Mutational analysis of an antibody Fv designed against a MoaD/ThiS family protein

The target is a MoaD/ThiS family protein, or possibly one domain of it, from a Chloroflexota bacterium.

Target sequence: MAKVFVPALMRKLSNEEPVVDIPGKTLREVVNNLDDAYPGMKDLIIENGRVRPGLALAVDGVMSATGLMAKVPEDGEVHILPAIGGG

Starting Fv: VH: EVQLVQSGAELKKPGESLKISCKASGYDVLRSYIVWVRQMPGEGLEWMGSIHLLISLIRYSLSFEGRVTFSVDKSTTTAYLQWSSLKVSDSAIYYCARRQNLRGGHYIFDPWGQGTLVTVSS VL: DIVMTQSPSSLSASVGDRVTITCRASQSIDDNLNWYQQKPGKAPKVLIYAADKLQSGIPSRFSGSGSGSHFTLTISSLQPEDFATYYCQEYDDDGRFTFGQGTKVEIK

Backbone model:
Amino acid sequence: MAKVFVPALMRKLSNEEPVVDIPGKTLREVVNNLDDAYPGMKDLIIENGRVRPGLALAVDGVMSATGLMAKVPEDGEVHILPAIGGG
Amino acid sequence: EVQLVQSGAELKKPGESLKISCKASGYDVLRSYIVWVRQMPGEGLEWMGSIHLLISLIRYSLSFEGRVTFSVDKSTTTAYLQWSSLKVSDSAIYYCARRQNLRGGHYIFDPWGQGTLVTVSS
Amino acid sequence: DIVMTQSPSSLSASVGDRVTITCRASQSIDDNLNWYQQKPGKAPKVLIYAADKLQSGIPSRFSGSGSGSHFTLTISSLQPEDFATYYCQEYDDDGRFTFGQGTKVEIK
Repeated sequence: MAKVFVPALMRKLSNEEPVVDIPGKTLREVVNNLDDAYPGMKDLIIENGRVRPGLALAVDGVMSATGLMAKVPEDGEVHILPAIGGG
Repeated sequence: EVQLVQSGAELKKPGESLKISCKASGYDVLRSYIVWVRQMPGEGLEWMGSIHLLISLIRYSLSFEGRVTFSVDKSTTTAYLQWSSLKVSDSAIYYCARRQNLRGGHYIFDPWGQGTLVTVSS
Repeated sequence: DIVMTQSPSSLSASVGDRVTITCRASQSIDDNLNWYQQKPGKAPKVLIYAADKLQSGIPSRFSGSGSGSHFTLTISSLQPEDFATYYCQEYDDDGRFTFGQGTKVEIK
């Protein structure tokens, strides 16, 4: 299972848990399984089939360059982070 | 037992406001979505939008955005559908349903409320 | 904006008939398609989800097939309780939904 680090703005959906264990081999699978466990999470992350503007996903500390297709190791860490404005 | 119970039938005139309700029980209601679906007389089903009861995250169908308002009362696990000014063309049956998440990012509407008949006539 | 088109709009059939209903999407939706049944005066209920998966409690005479933009619902041997209106429904990753216009199955 991956450890998913939930940002403060989304923690109402995870019962204030900052880290949750979610299965998945890609970021898309992890996001879908996260929403299965905590309905509403996907709508906070996904817009037009992509990660919402203003968020970034990192796998084991590396920002995803391939978006939702990025691979997630079995014991990997997924961080959902606010993106820094100003490009 | 999972249940969605809707408020009773309404007979209204054009220009009047209306708020109808959908009370949900028997599951983790706050951590899920309620959807609204319109069915005009003799016609098909139209998804109007969704609301998440806990965080009040709303998504309207493009056809209904600006025409209706969704709201919730978390303490009574009740979703509301509201019009500020009814039209004759709003005459329909309005259903609420639970949006259920299935594995692999799939969704269904199950169960449904019994429907609320709204009749708007002068 | 995805348009979902069902055919036929209505059909008449006898008990025991094989019935096939089609649903076409204006663009590919993978397997993000459900089928619902609605009897007169009642709320809809789901029959098939994810294009081809039978919902719990639904008789095995119902089946779904297809992916991409062309989908079918089949009733292998029509029963008296199957006279109803059938709707396909698509959804996307944004949690938006579109129903087909419906297919009414009537007794012959």

The site comprises helical residues, including Lys12, Leu13, Arg28, Asp35, Asp36, Lys42, Asp43 and Leu44, and loop residues such as Pro39, Gly40 and Asn48. Target residues carry no prefix, while H: and L: mark the antibody's heavy and light chains, each numbered sequentially. All structures and outcomes come from prediction, and none from experiment. Each trial mutates the best design so far, called the reference, and is compared with it.

1. H:L102R, in CDR-H3, ranks better and becomes the reference. Arginine only grazes Asp36, as leucine did, but neighbouring H:Asn101 gains a hydrogen bond to that aspartate. A positive charge may suit this acidic patch even without a salt bridge.

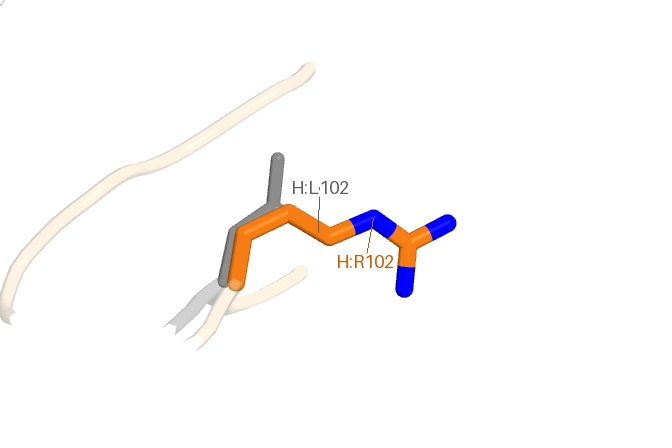
H:L102R, with no target residue near enough to draw; close-ups show old side chains in gray, new ones in orange and target residues in blue. Throughout, dashed lines are the polar contacts of just the one model drawn; the text counts only contacts that most of the models share.

2. With H:S32R and H:Y33R in CDR-H1, predicted binding is weaker, and neither is kept. H:Arg32 rests against Pro39, where serine had no stable contact. H:Arg33 forms a salt bridge with Asp43, replacing tyrosine's hydrogen bond there and its packing on Gly40. Since H:Arg59 already engages Asp43, further positive charge may crowd it, although the two mutations cannot be judged separately.

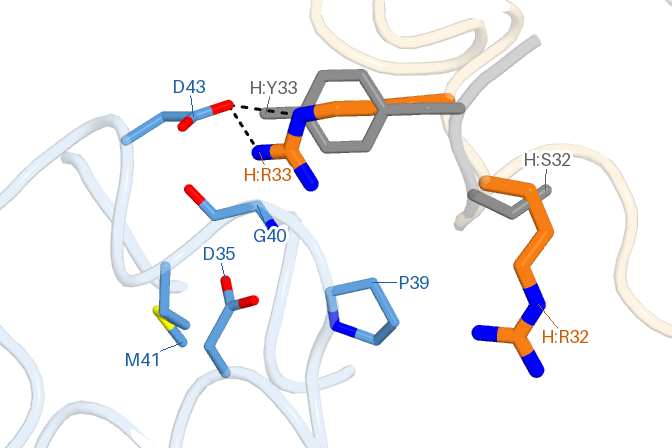
H:S32R and H:Y33R with Asp35, Pro39, Gly40, Met41 and Asp43.

3. H:R59E, in CDR-H2, is strongly disfavored by the calculation and is discarded. The arginine pairs with Asp43, despite lying near the like-charged Arg52, whereas the glutamate variant cannot be placed reliably on the target. Turning attraction to Asp43 into repulsion is the likely cause.

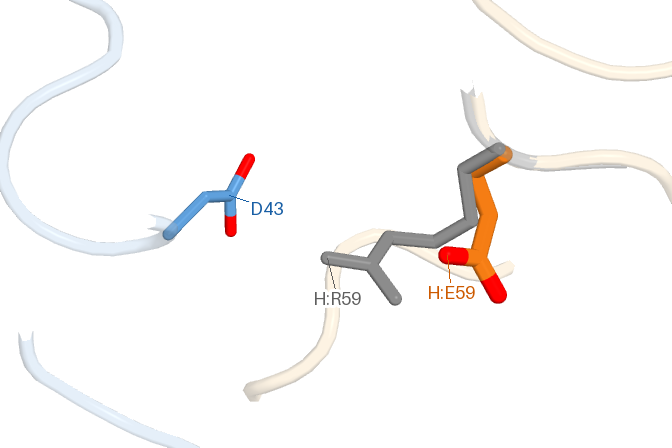
H:R59E with Asp43.

4. H:Y33M with H:R59S ranks far worse, leaving the reference unchanged. Methionine lacks tyrosine's hydroxyl and serine lacks arginine's charge, so both polar links to Asp43 are given up, and no dependable complex emerges. After trial 3, the lost arginine is a plausible but unproven cause.

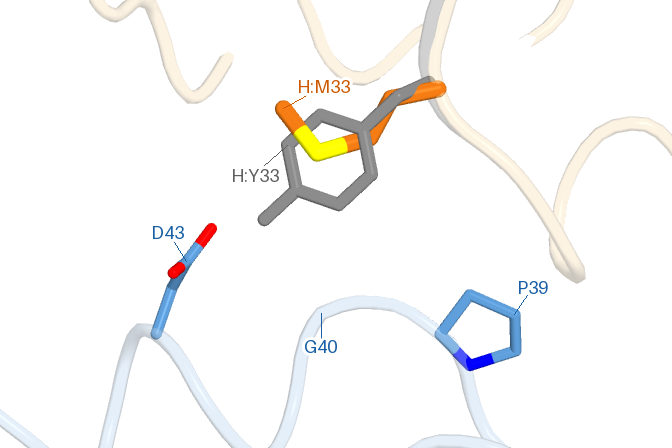
H:Y33M laid onto the earlier design's pose, with Pro39, Gly40 and Asp43.

5. The CDR-H3 pair H:G104K and H:G105K is expected to reduce affinity sharply and is dropped. In the reference, the H:Gly104 backbone hydrogen-bonds to Asp36, and H:Gly105 skims Asn32, Asp36 and Lys42. The variant's binding mode is uncertain. Although lysine complements aspartate, this turn probably needs glycine's small size or backbone freedom.

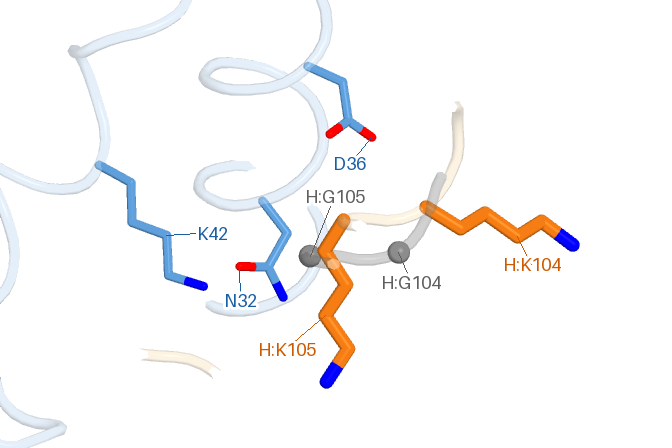
H:G104K and H:G105K with Asn32, Asp36 and Lys42.

6. H:Y107W, in CDR-H3, leaves the ranking essentially unchanged, so tyrosine stays. Tryptophan preserves the hydrogen bond to Asp35 and adds packing against Lys42. Either aromatic donor appears adequate, and the extra contact brings no evident benefit.

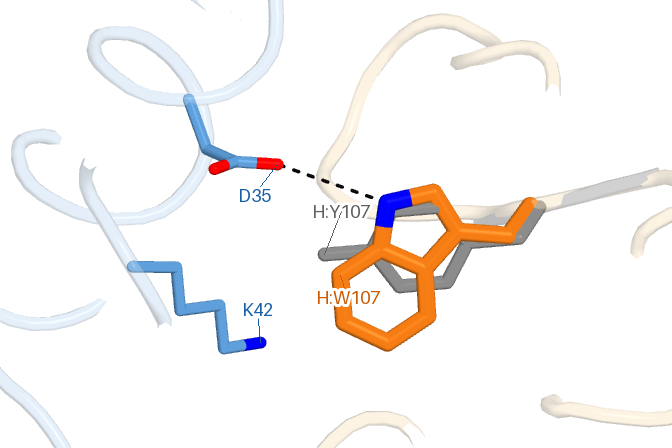
H:Y107W with Asp35 and Lys42.

7. H:N101S, in CDR-H3, ranks worse and is not retained. Asparagine hydrogen-bonds to the Asp35 backbone and to both Asp35 and Asp36, and also packs against Asp36. Serine keeps only the packing, and the bond from H:Gly104 to Asp36 disappears too. The shorter side chain seems unable to span both aspartates and steady the loop.

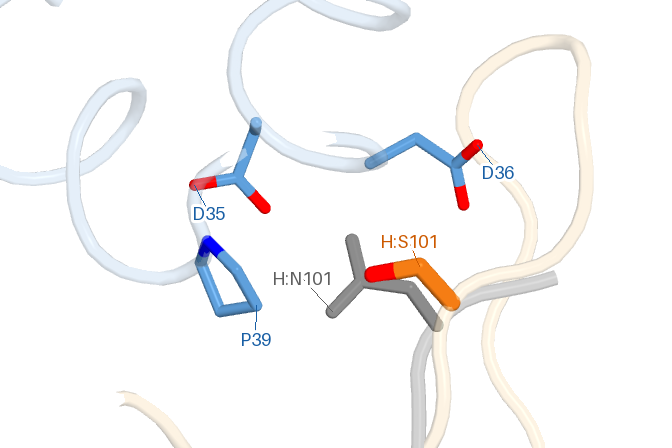
H:N101S with Asp35, Asp36 and Pro39.

8. For H:Y33S with H:R59Y, predicted binding is much weaker, and the reference stands. Tyrosine's contacts with Gly40 and Asp43 and arginine's salt bridge give way to a complex that cannot be modelled with confidence. As in trial 4, position 59 loses its positive charge, though the change at 33 may contribute.

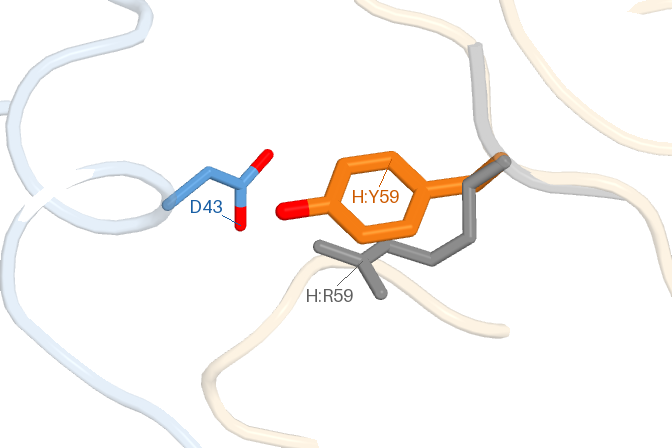
H:R59Y laid onto the earlier design's pose, with Asp43.

9. H:R103K with H:H106K, both in CDR-H3, is favored by the calculation, and both are carried forward. Position 103 still only brushes Asp36 and position 106 still has no lasting contact, but the H:Gly105 backbone now hydrogen-bonds to Asp36. The benefit may be indirect, through loop shape or charge, and cannot be assigned to either lysine.

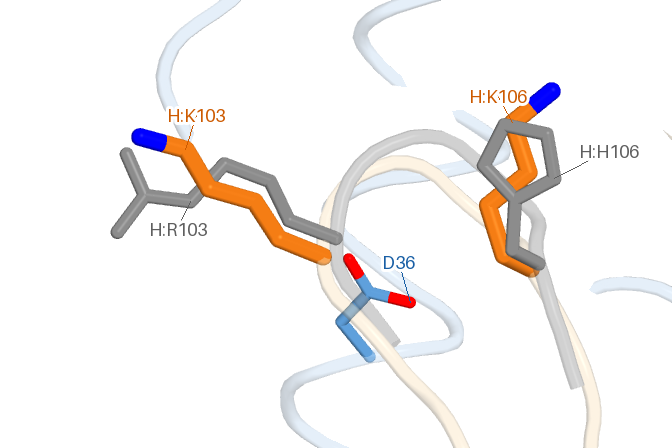
H:R103K and H:H106K with Asp36.

10. H:G105L ranks far worse and is rejected. Glycine's backbone bond to Asp36 vanishes, leucine finds no stable partner, and H:Asn101 loses hydrogen bonds to Asp35 and Asp36 along with its packing. L:Asp93 gains a backbone bond to Lys42, while framework H:Lys74 approaches the like-charged Lys12. Together with trial 5, this suggests that a bulky side chain here displaces the loop from the aspartates.

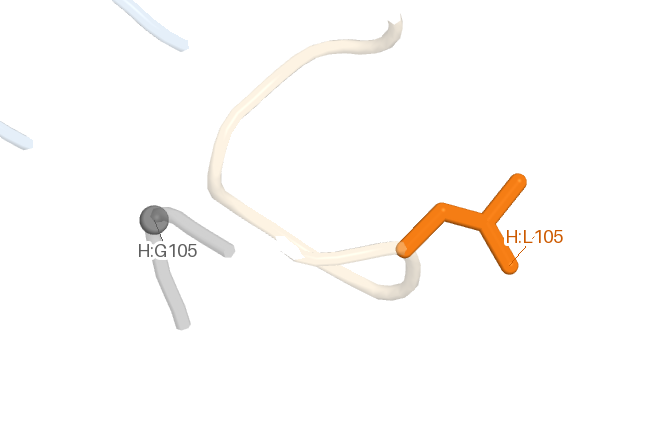
H:G105L, with the old binder laid onto the new pose and no target residue near enough to draw.

11. H:N101T is expected to reduce affinity greatly, so asparagine remains. The amide's bonds to Asp35 and Asp36 have no identifiable replacement, because the variant's placement is unreliable. Like serine, threonine offers only a short hydroxyl side chain, and its branching may additionally strain the loop.

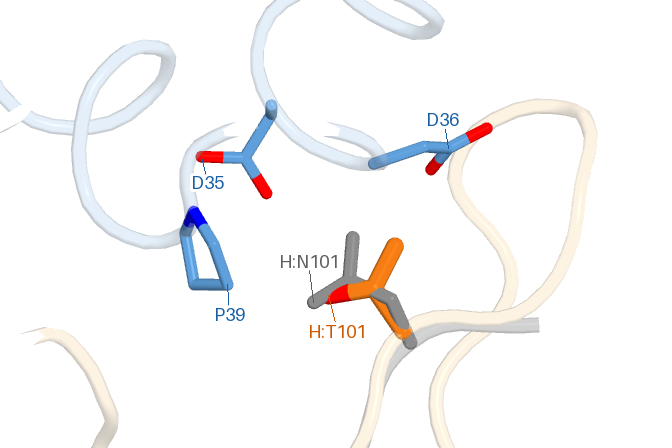
H:N101T with Asp35, Asp36 and Pro39.

12. With H:I58T in CDR-H2 and L:Q55E in CDR-L2, predicted binding is stronger, and the pair enters the reference. Neither position contacts the target consistently, before or after. H:Arg99 picks up a salt bridge with Asp35, also seen in the starting design, but the contacts do not reveal how either mutation helps.

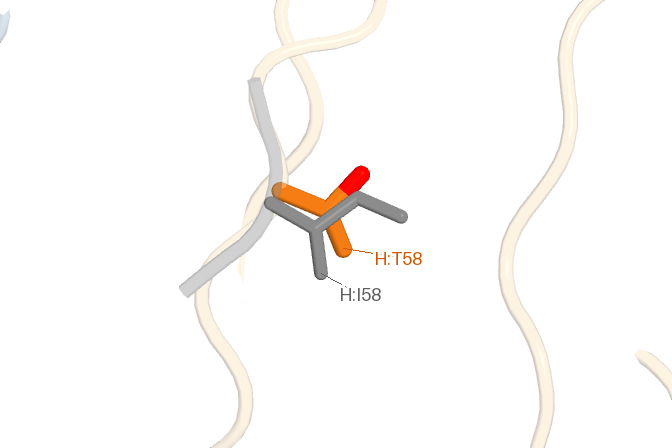
H:I58T, with no target residue near enough to draw.

13. H:Y33V ranks better and is adopted. Tyrosine's packing on Gly40 and hydrogen bond to Asp43 shrink to glancing contacts, while H:Arg31 exchanges a hydrogen bond to Asn15 for one to the Ala37 backbone. The tyrosine contacts thus appear dispensable, and a smaller residue may let neighbouring side chains settle more favorably. This strengthens the suspicion that losing H:Arg59 drove trials 4 and 8.

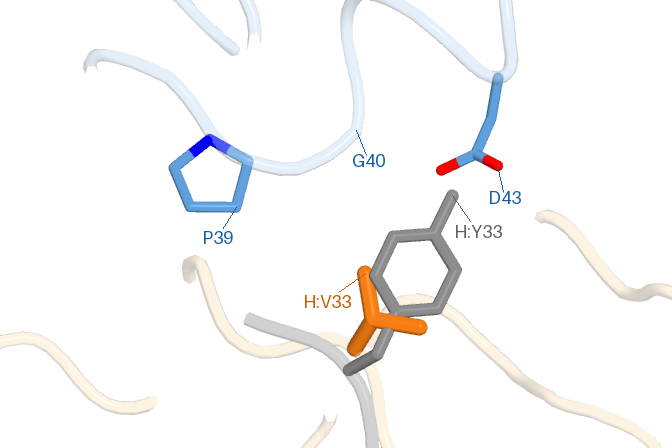
H:Y33V with Pro39, Gly40 and Asp43.

14. The calculation strongly disfavors H:R99L, in CDR-H3, and it is set aside. In the current reference this arginine forms a salt bridge with Asp43, and with leucine no credible complex is obtained. A nonpolar side chain presumably leaves the carboxylate without a needed partner.

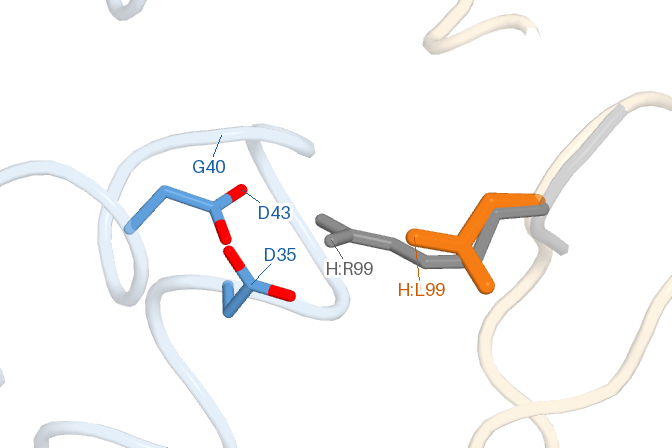
H:R99L laid onto the earlier design's pose, with Asp35, Gly40 and Asp43.

15. H:R99H ranks far worse, and arginine is retained. Again the salt bridge to Asp43 gives way to an uncertain binding mode. Histidine is polar but shorter and mostly uncharged at neutral pH, so both substitutions point to a need for reach and positive charge.

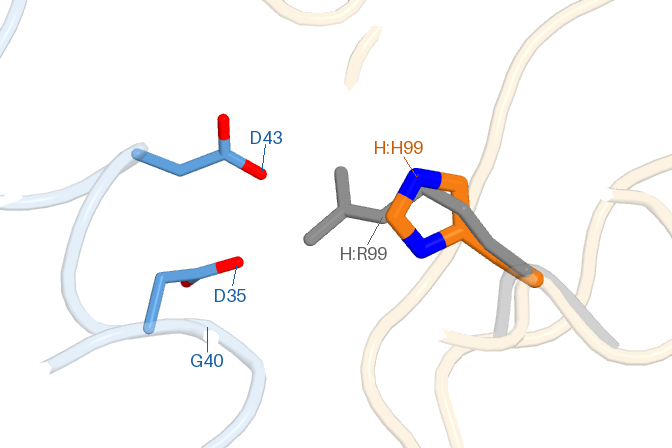
H:R99H with Asp35, Gly40 and Asp43.

16. H:R31K with H:V33Y, in CDR-H1, is expected to reduce affinity and is not carried forward. H:Lys31 bonds to Asn15 instead of the Ala37 backbone, and the restored tyrosine regains its contacts with Gly40 and Asp43. Packing is lost, however, between H:His52 and Leu13, H:Ile55 and Lys12, and L:Asp94 and Glu47. The result agrees with trial 13, but lysine's own effect is unresolved.

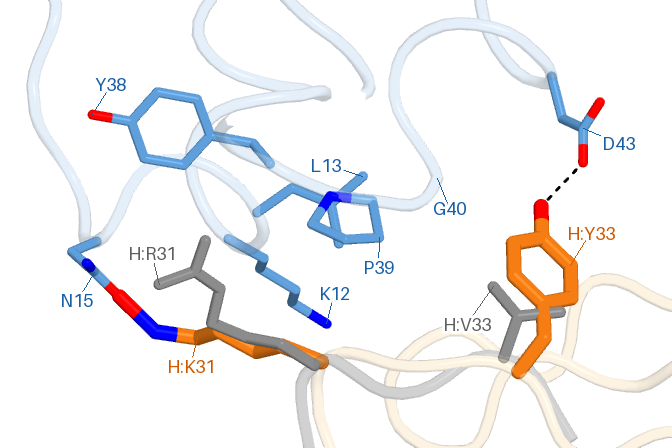
H:R31K and H:V33Y with Lys12, Leu13, Asn15, Tyr38, Pro39, Gly40 and Asp43.

The best design is that of trial 13, combining H:Y33V, H:I58T, H:L102R, H:R103K, H:H106K and L:Q55E. It ranks far better than the starting Fv, and its interface is predicted with confidence.

Final Fv: VH: EVQLVQSGAELKKPGESLKISCKASGYDVLRSVIVWVRQMPGEGLEWMGSIHLLISLTRYSLSFEGRVTFSVDKSTTTAYLQWSSLKVSDSAIYYCARRQNRKGGKYIFDPWGQGTLVTVSS VL: DIVMTQSPSSLSASVGDRVTITCRASQSIDDNLNWYQQKPGKAPKVLIYAADKLESGIPSRFSGSGSGSHFTLTISSLQPEDFATYYCQEYDDDGRFTFGQGTKVEIK

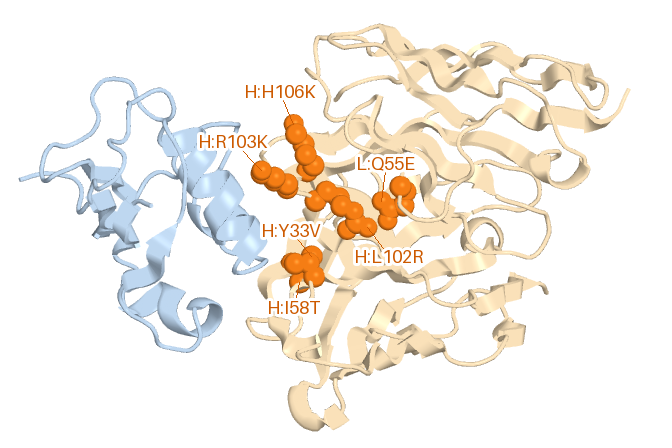
The final complex, with the target in pale blue, the binder in pale orange and side chains that differ from the start as orange spheres.

Overall, the predictions favor a binder that satisfies the target's aspartates with precisely placed partners. Asp43 calls for long, positive side chains, supplied by H:Arg59 and H:Arg99. Asp35 and Asp36 are best served by the amide of H:Asn101, the backbone of H:Gly104 and H:Gly105, and an aromatic donor at H:107. Basic residues at H:102, H:103 and H:106 are compatible with this patch, and valine is preferred to tyrosine at H:33, with H:Arg31 reaching the Ala37 backbone.

Other modelled contacts come from positions that were never varied. H:His52, H:Leu54 and H:Ile55 cover Lys12, Leu13 and Leu44, L:Asp93 pairs with Arg28 and Lys42, and L:Asp94 bonds to the backbone of Asn48 and Gly49. The calculations argue against removing either arginine at Asp43, shortening H:Asn101 to a hydroxyl residue, adding bulk to the glycine turn, or placing arginines at H:32 and H:33 together.